Tuning a nanobody against an exposed strand on a Burkholderia ABC transporter ATPase

The target here is a metal ABC transporter ATPase from Burkholderia (the sequence may be one domain of it), and the binder is a nanobody. The site poses a mixed chemical problem. One target strand runs from Trp4 to Phe10 and offers greasy side chains such as Trp4, Met5, Tyr9 and Phe10, but polar Gln6 sits among them and His40 lies close by. Charged residues, Glu44, Asp56, Arg58 and Glu67, surround this patch. A binder has to cover the greasy parts without leaving the polar groups unsatisfied.

Structures and binding effects alike come from computer models, and nothing here has been measured. Residues are numbered sequentially along each chain, so the nanobody numbers are not from a standard antibody scheme.

Target sequence: MGIWMQIAYFGFAGSTQLEAEASIHLMSLEQFSTHLAGCHLAIEAMDASTRQPRYDVRLDLIMRNGEFRPVPHMTGADPMDALERAFDLAERQLATTAGTGTHENRR

Starting nanobody: EVQLVESGGGLVQAGGSLRLSCAASGSNFSSSMMGWYRQAPGKQRVVVASILPDGSTAYSNSVKGRFTISRDNAKNTVYLQMNSLKPEDTAVYYCWLTLNGGRAYWGQGTQVTVSS

In the starting model, CDR3 lies along the target strand, with a backbone-to-backbone hydrogen bond from Gly102 to Ile7. Met33 in CDR1 covers Trp4 and Gln6, CDR2 reaches His40 and Phe68, and framework Gln44 hydrogen-bonds to Glu44 and Asp56. This design is the first parent.

The first variant carries two mutations, Ser31 to Ala in CDR1 and Ser50 to Ala in CDR2. Ser31 has only marginal contact with target Trp4, while Ser50 hydrogen-bonds to His40 and rests against Phe68. It seems that the Ser31 to Ala, Ser50 to Ala variant binds the target much less strongly than the parent, as predicted, so the parent stands. The model gives no reliable placement for either alanine. Alanine has no hydroxyl to offer His40, which may be the reason, though the pair can't be separated.

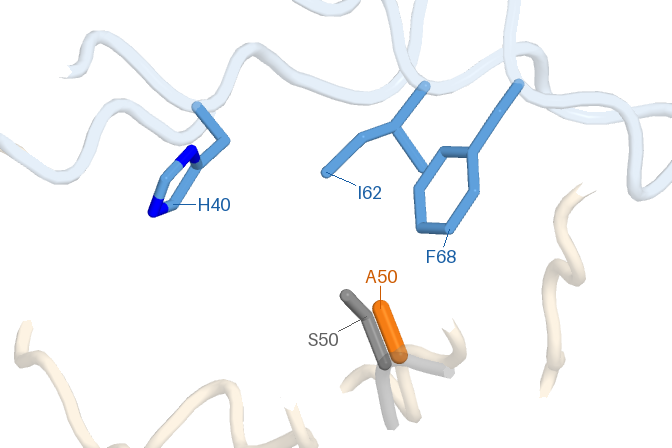
Close-up of Ser50 to Ala, with the old side chain gray, the new one orange, and target His40, Ile62 and Phe68 blue. Here and below, any dashes link polar atoms that lie close in one sampled model; the description keeps to bonds found in a majority of the models.

Next come Met33 to Trp in CDR1 and Gly102 to Met in CDR3. Met33 covers target Trp4 and Gln6, and Gly102 makes its backbone hydrogen bond with Ile7. Owing to these two mutations, the complex is predicted to weaken greatly, and neither is kept. Yet Trp33 touches more of the target, from Trp4 to Gln6 and Gly38 to His40, and Met102 keeps the backbone bond while adding contact with Met5 and Ile7. Binder Gln44 loses its hydrogen bond to Glu44. The larger contact list doesn't explain the drop; the cost of fitting two bulky side chains is one possibility.

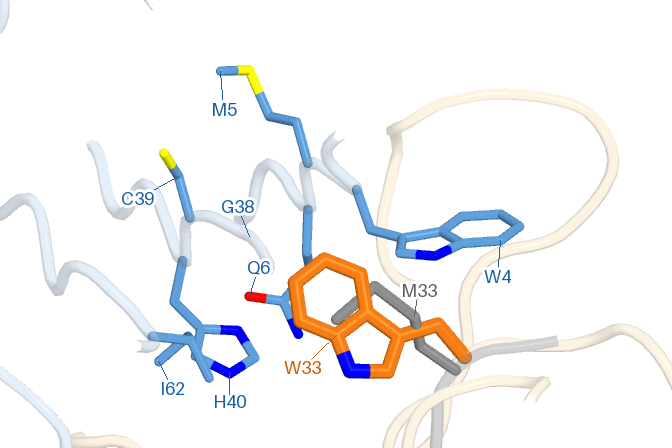
Close-up of Met33 to Trp, with target Trp4, Met5, Gln6, Gly38, Cys39, His40 and Ile62.

The third variant changes Ser50 to Pro, at the CDR2 position that hydrogen-bonds to His40 and touches Phe68. The binder bearing Ser50 to Pro far underperforms the parent in the predictions, and the serine stays. Pro50 sits against Ile62 and Phe68, but the His40 hydrogen bond is gone. Proline's side chain can't form one, so greasy contact probably doesn't make up for the lost polar one.

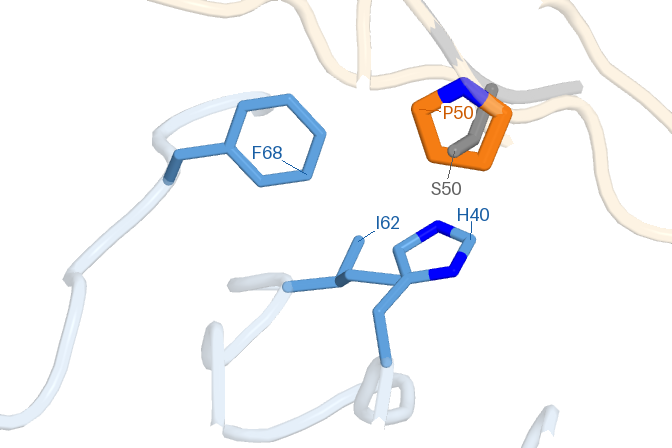
Close-up of Ser50 to Pro, with target His40, Ile62 and Phe68.

Two alanines are enlarged next: Ala58 to Leu in CDR2 and Ala104 to Ile in CDR3. Ala58 nestles against target Gly66 and Phe68, and Ala104 against Gln6. It seems that the Ala58 to Leu, Ala104 to Ile variant binds much less strongly than the parent, again by prediction, and both alanines remain. Neither new side chain gets a trustworthy position in the model. A plausible reading is that there is little spare room at one or both sites, but the pair doesn't say which.

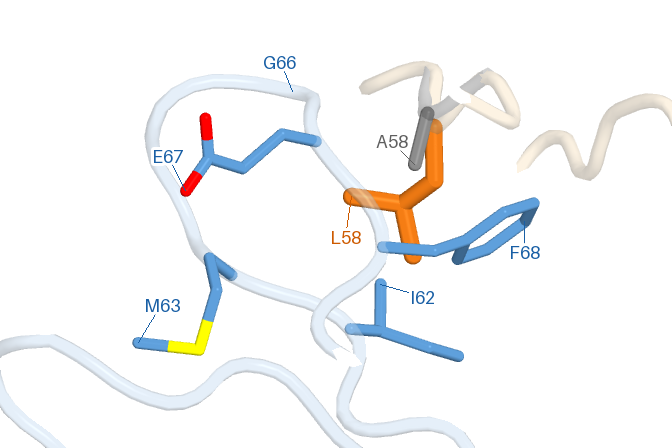
Close-up of Ala58 to Leu, the variant laid onto the parent's pose, with target Ile62, Met63, Gly66, Glu67 and Phe68.

The fifth variant is Thr98 to Ser in CDR3, where the threonine rests against target Gln6. Owing to Thr98 to Ser, the complex is predicted to strengthen, and Ser98 is carried into the new parent. The serine still rests against Gln6, so the listed contacts don't explain the gain. Serine keeps the hydroxyl and drops a methyl group, which may simply ease the fit.

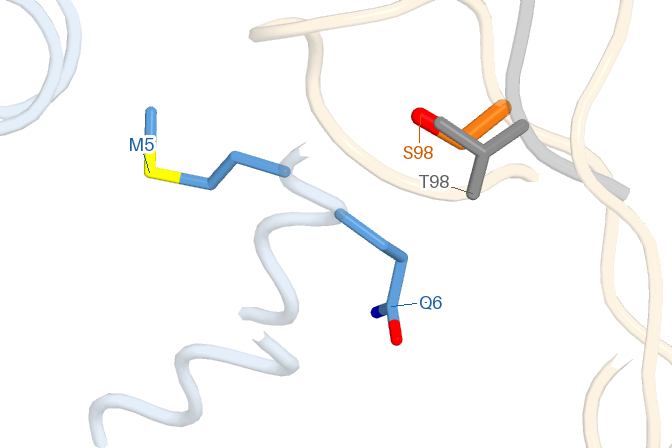
Close-up of Thr98 to Ser, with target Met5 and Gln6.

Now Gly101 to Tyr, also in CDR3. Gly101 has no side chain and contributes a backbone-to-backbone hydrogen bond with target Met5. The binder bearing Gly101 to Tyr is predicted to underperform the parent, so the glycine is retained. Tyr101 keeps the backbone bond and adds contact with Met5 and Leu26, while binder Tyr37 loses its packing against Gln6. The large ring may disturb its surroundings by more than its own contacts repay.

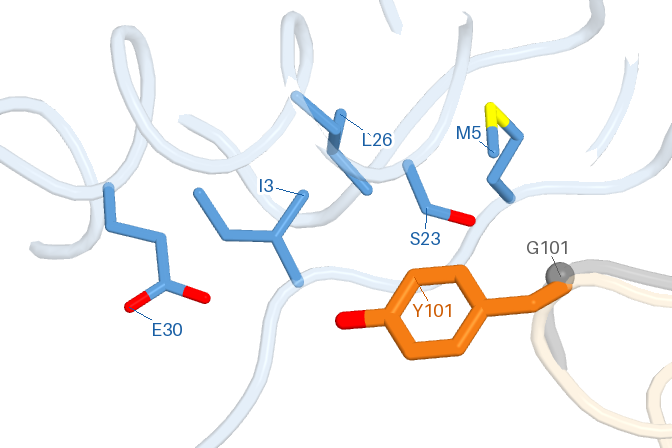
Close-up of Gly101 to Tyr, with target Ile3, Met5, Ser23, Leu26 and Glu30.

The next variant combines Asn100 to Gln with Gly101 to Thr. The Asn100 side chain hydrogen-bonds to the backbone of target Ile3 and Met5 and also covers Trp4; Gly101 makes the backbone bond with Met5. It seems that the Asn100 to Gln, Gly101 to Thr variant binds the target about as strongly as the parent, on the model's estimate, and the parent is left unchanged. Gln100 still covers Trp4 and takes over a backbone-to-backbone bond with Met5, while Thr101 packs against Met5. Losses and replacements seem roughly to balance, and glutamine keeps the amide chemistry.

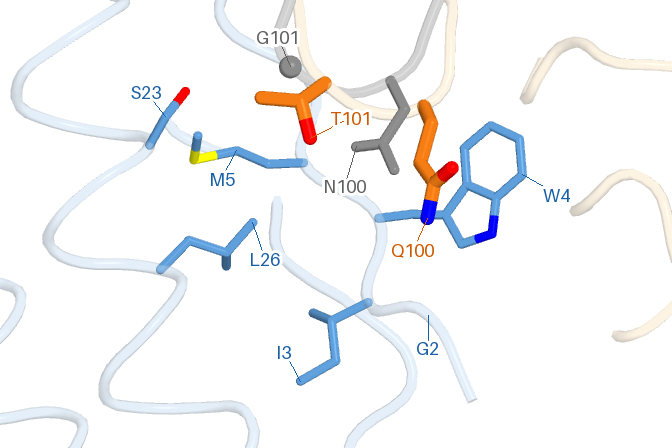
Close-up of Asn100 to Gln and Gly101 to Thr, with target Gly2, Ile3, Trp4, Met5, Ser23 and Leu26.

Back in CDR2, Ser50 becomes Gly, replacing the side chain that bonds to His40 and touches Phe68. Owing to Ser50 to Gly, the complex is predicted to weaken greatly, and Ser50 is kept. Gly50 has no dependable placement in the model. Like alanine and proline, glycine has no side-chain hydroxyl for His40, which is the likeliest common thread.

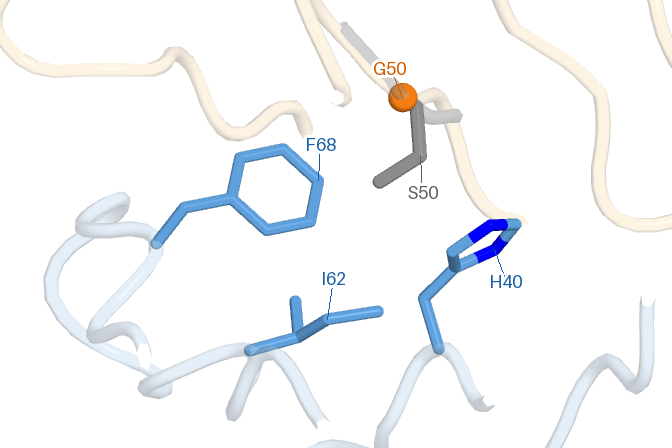
Close-up of Ser50 to Gly, with target His40, Ile62 and Phe68.

Asn100 to Tyr tests an aromatic ring where the asparagine bonds to the backbone of Ile3 and Met5 and lies against Trp4. The binder bearing Asn100 to Tyr far underperforms the parent by prediction, so Asn100 remains. The model can't place Tyr100 with confidence. Tyrosine is much larger and lacks the amide, and either difference could matter.

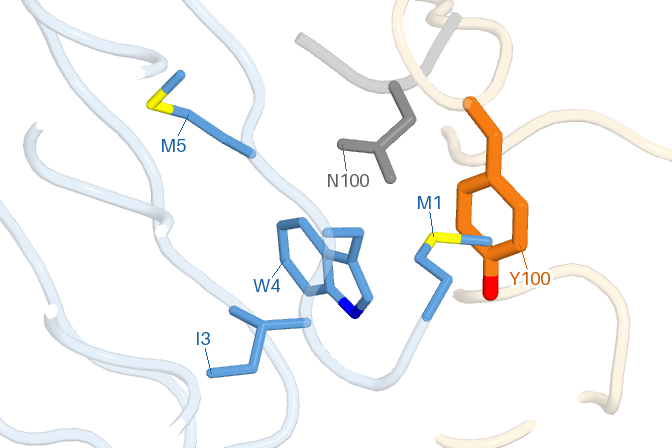
Close-up of Asn100 to Tyr, with target Met1, Ile3, Trp4 and Met5.

The tenth variant is Ser50 to Val, again at the residue that serves His40 and Phe68. It seems that the Ser50 to Val variant binds the target much less strongly than the parent, as modelled, and it is set aside. Val50 packs against Ile62 and Phe68 but makes no hydrogen bond to His40, and binder Tyr37 loses both its hydrogen bond and its packing with Gln6. As with proline, added greasy contact doesn't seem to replace the hydroxyl.

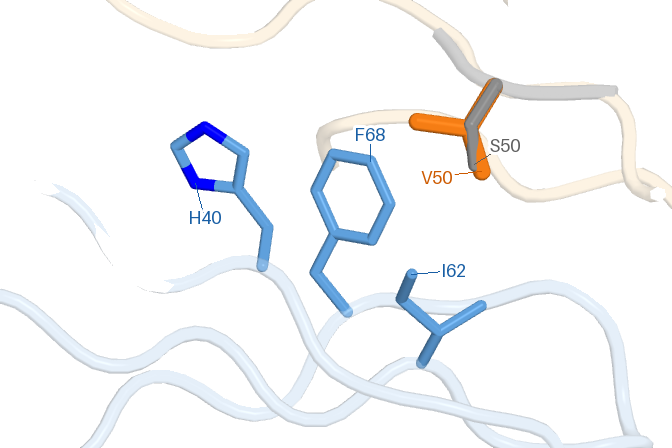
Close-up of Ser50 to Val, with target His40, Ile62 and Phe68.

Two charges enter CDR1 together: Ser31 to Glu and Met33 to Arg. Ser31 only grazes Trp4, whereas Met33 in this parent covers Trp4, Met5 and Gln6. Owing to the two mutations, the complex is predicted to weaken greatly, and neither goes forward. Neither charged side chain has a reliable position. Arginine is probably a poor substitute for methionine beside Trp4 and Met5, but the share due to Glu31 is unknown.

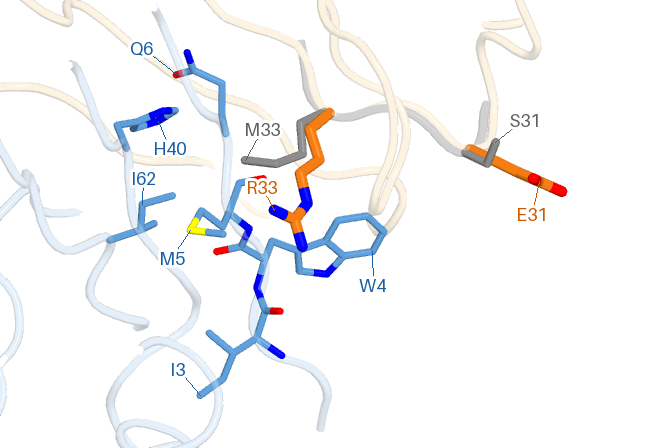
Close-up of Met33 to Arg and Ser31 to Glu, the variant laid onto the parent's pose, with target Ile3, Trp4, Met5, Gln6, His40 and Ile62.

Asn100 to Val then removes the amide that bonds to the backbone of Ile3 and Met5, at the residue that also covers Trp4. The binder bearing Asn100 to Val is predicted to fall far short of the parent, and the asparagine stays. Val100 makes no lasting contact with the target. Tyr37 also loses its packing on Gln6, and binder Lys64 loses its salt bridge with Glu67. Valine can't hydrogen-bond through its side chain, which likely accounts for part of the loss.

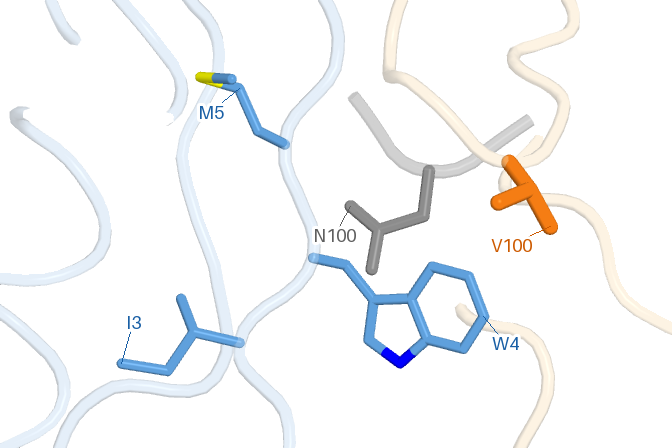
Close-up of Asn100 to Val, with target Ile3, Trp4 and Met5.

Met33 to Trp returns, this time alone, replacing the methionine that covers Trp4, Met5 and Gln6. It seems that the Met33 to Trp variant binds much less strongly than the parent, according to the prediction, and Met33 is kept. The model offers no firm placement for Trp33. Tryptophan is bulkier and more rigid than methionine, so a poor fit is a reasonable guess. Gly102 to Met is therefore not needed for tryptophan to do badly here.

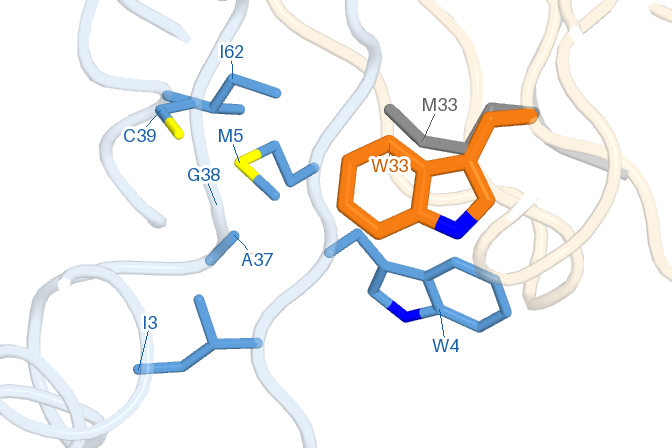
Close-up of Met33 to Trp, the variant laid onto the parent's pose, with target Ile3, Trp4, Met5, Ala37, Gly38, Cys39 and Ile62.

The next variant pairs two CDR3 mutations, Trp96 to Thr and Arg103 to Lys. Trp96 packs against target Gln6 and His40, and Arg103 lies against Tyr9. Owing to this pair, the complex is predicted to strengthen greatly, and both mutations join the parent. Thr96 hydrogen-bonds to Gln6, and Lys103 still lies against Tyr9. Around them, Ser98 gains a hydrogen bond to Gln6, and Met33 gains a backbone hydrogen bond to Gln6 and contact with His40, while Tyr37 gives up its contacts with Gln6. A small hydroxyl side chain plausibly suits polar Gln6 better than a large indole, but the gain belongs to the pair.

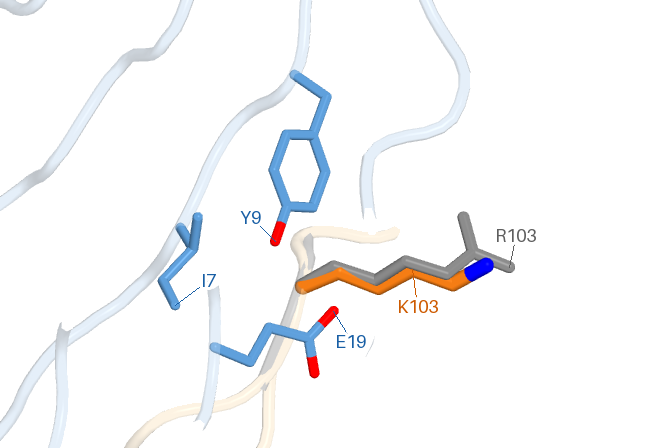
Close-up of Arg103 to Lys, with target Ile7, Tyr9 and Glu19.

Met33 to Pro follows. In the new parent, Met33 covers Trp4, Met5, Gln6 and His40, and its backbone hydrogen-bonds to Gln6. The binder bearing Met33 to Pro far underperforms the parent in the modelling, so the methionine holds its place. Pro33 touches only Trp4. Tyr59 also loses a backbone bond with Phe68, and Lys64 its contacts with Glu67, including the salt bridge. Proline is shorter and stiffer than methionine, which fits the lost coverage.

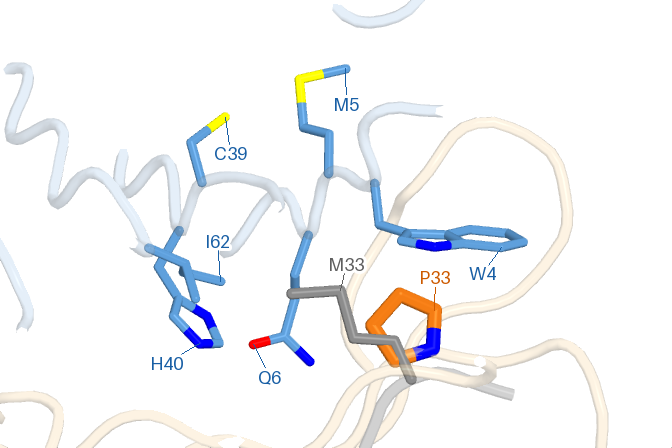
Close-up of Met33 to Pro, with target Trp4, Met5, Gln6, Cys39, His40 and Ile62.

Ser31 to Thr and Gly102 to Ser are tried together. Ser31 has its slight contact with Trp4, and Gly102 its backbone bond with Ile7. It seems that the Ser31 to Thr, Gly102 to Ser variant binds the target about as strongly as the parent, as computed, and the parent is left as it is. Thr31 still only brushes Trp4, and Ser102 preserves the backbone bond, though Gln44 loses its hydrogen bond to Asp56. Both changes are small, which may be why little shifts.

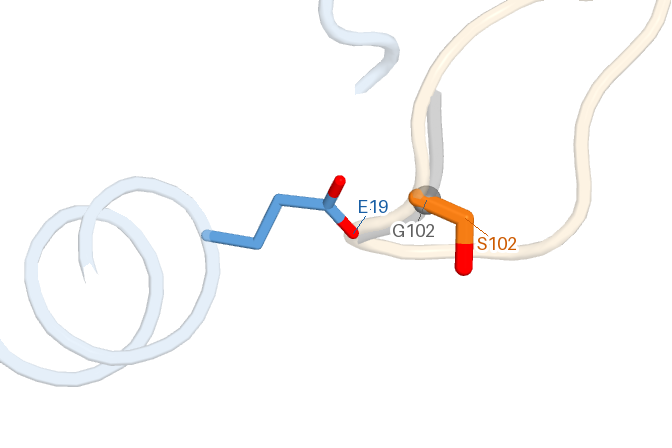
Close-up of Gly102 to Ser, with target Glu19.

The last variant is Ser98 to Leu, at the serine that now hydrogen-bonds to Gln6 and packs against it. Owing to Ser98 to Leu, the complex is predicted to weaken greatly, and the serine stays. Leu98 has no trustworthy position. Leucine is larger and can't hydrogen-bond through its side chain, so it is probably a poor partner for Gln6.

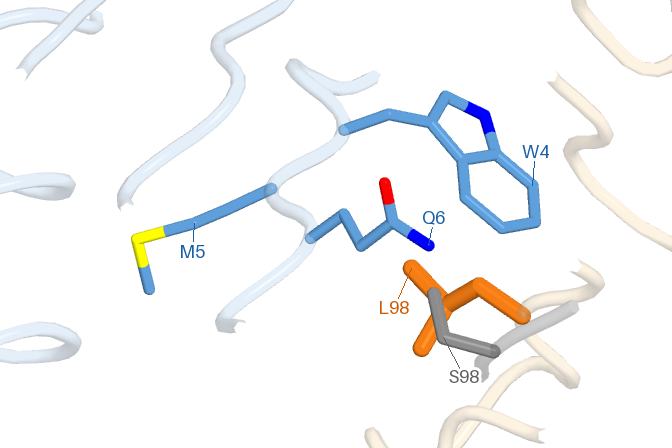
Close-up of Ser98 to Leu, with target Trp4, Met5 and Gln6.

The overall best is therefore the starting nanobody with Thr98 to Ser, Trp96 to Thr and Arg103 to Lys, predicted to bind far more strongly than the start.

Final nanobody: EVQLVESGGGLVQAGGSLRLSCAASGSNFSSSMMGWYRQAPGKQRVVVASILPDGSTAYSNSVKGRFTISRDNAKNTVYLQMNSLKPEDTAVYYCTLSLNGGKAYWGQGTQVTVSS

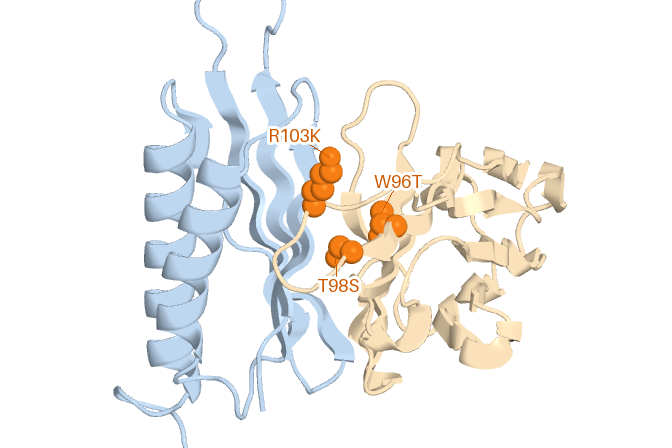
The whole final complex, target pale blue and binder pale orange, with the side chains that differ from the start as orange spheres.

So what does this target want from a binder? The predictions favor small hydroxyl side chains facing its polar spots. Position 50 should stay serine for His40: alanine (tested with a second mutation), glycine, proline and valine all do far worse. Facing Gln6, serine is preferred to threonine at 98, and leucine should be avoided. Threonine at 96 looks good too, though it was only tested together with Lys103, which keeps contact with Tyr9.

Position 100 wants a side-chain amide near Ile3, Trp4 and Met5. Asparagine serves well, and glutamine is tolerated alongside Thr101, but tyrosine and valine are not. Position 33 wants methionine's flexible, greasy side chain; tryptophan and proline fail there, as does arginine when paired with Glu31. Keep 58 and 104 small, bearing in mind that their enlargement was only tested jointly. At 101, avoid tyrosine. Preserve the CDR3 backbone bonds to Met5 and Ile7, and leave alone the framework contacts of Gln44, Arg45 and Val47, which were never mutated. Above all, extra greasy contact is no guarantee of a better predicted binder here.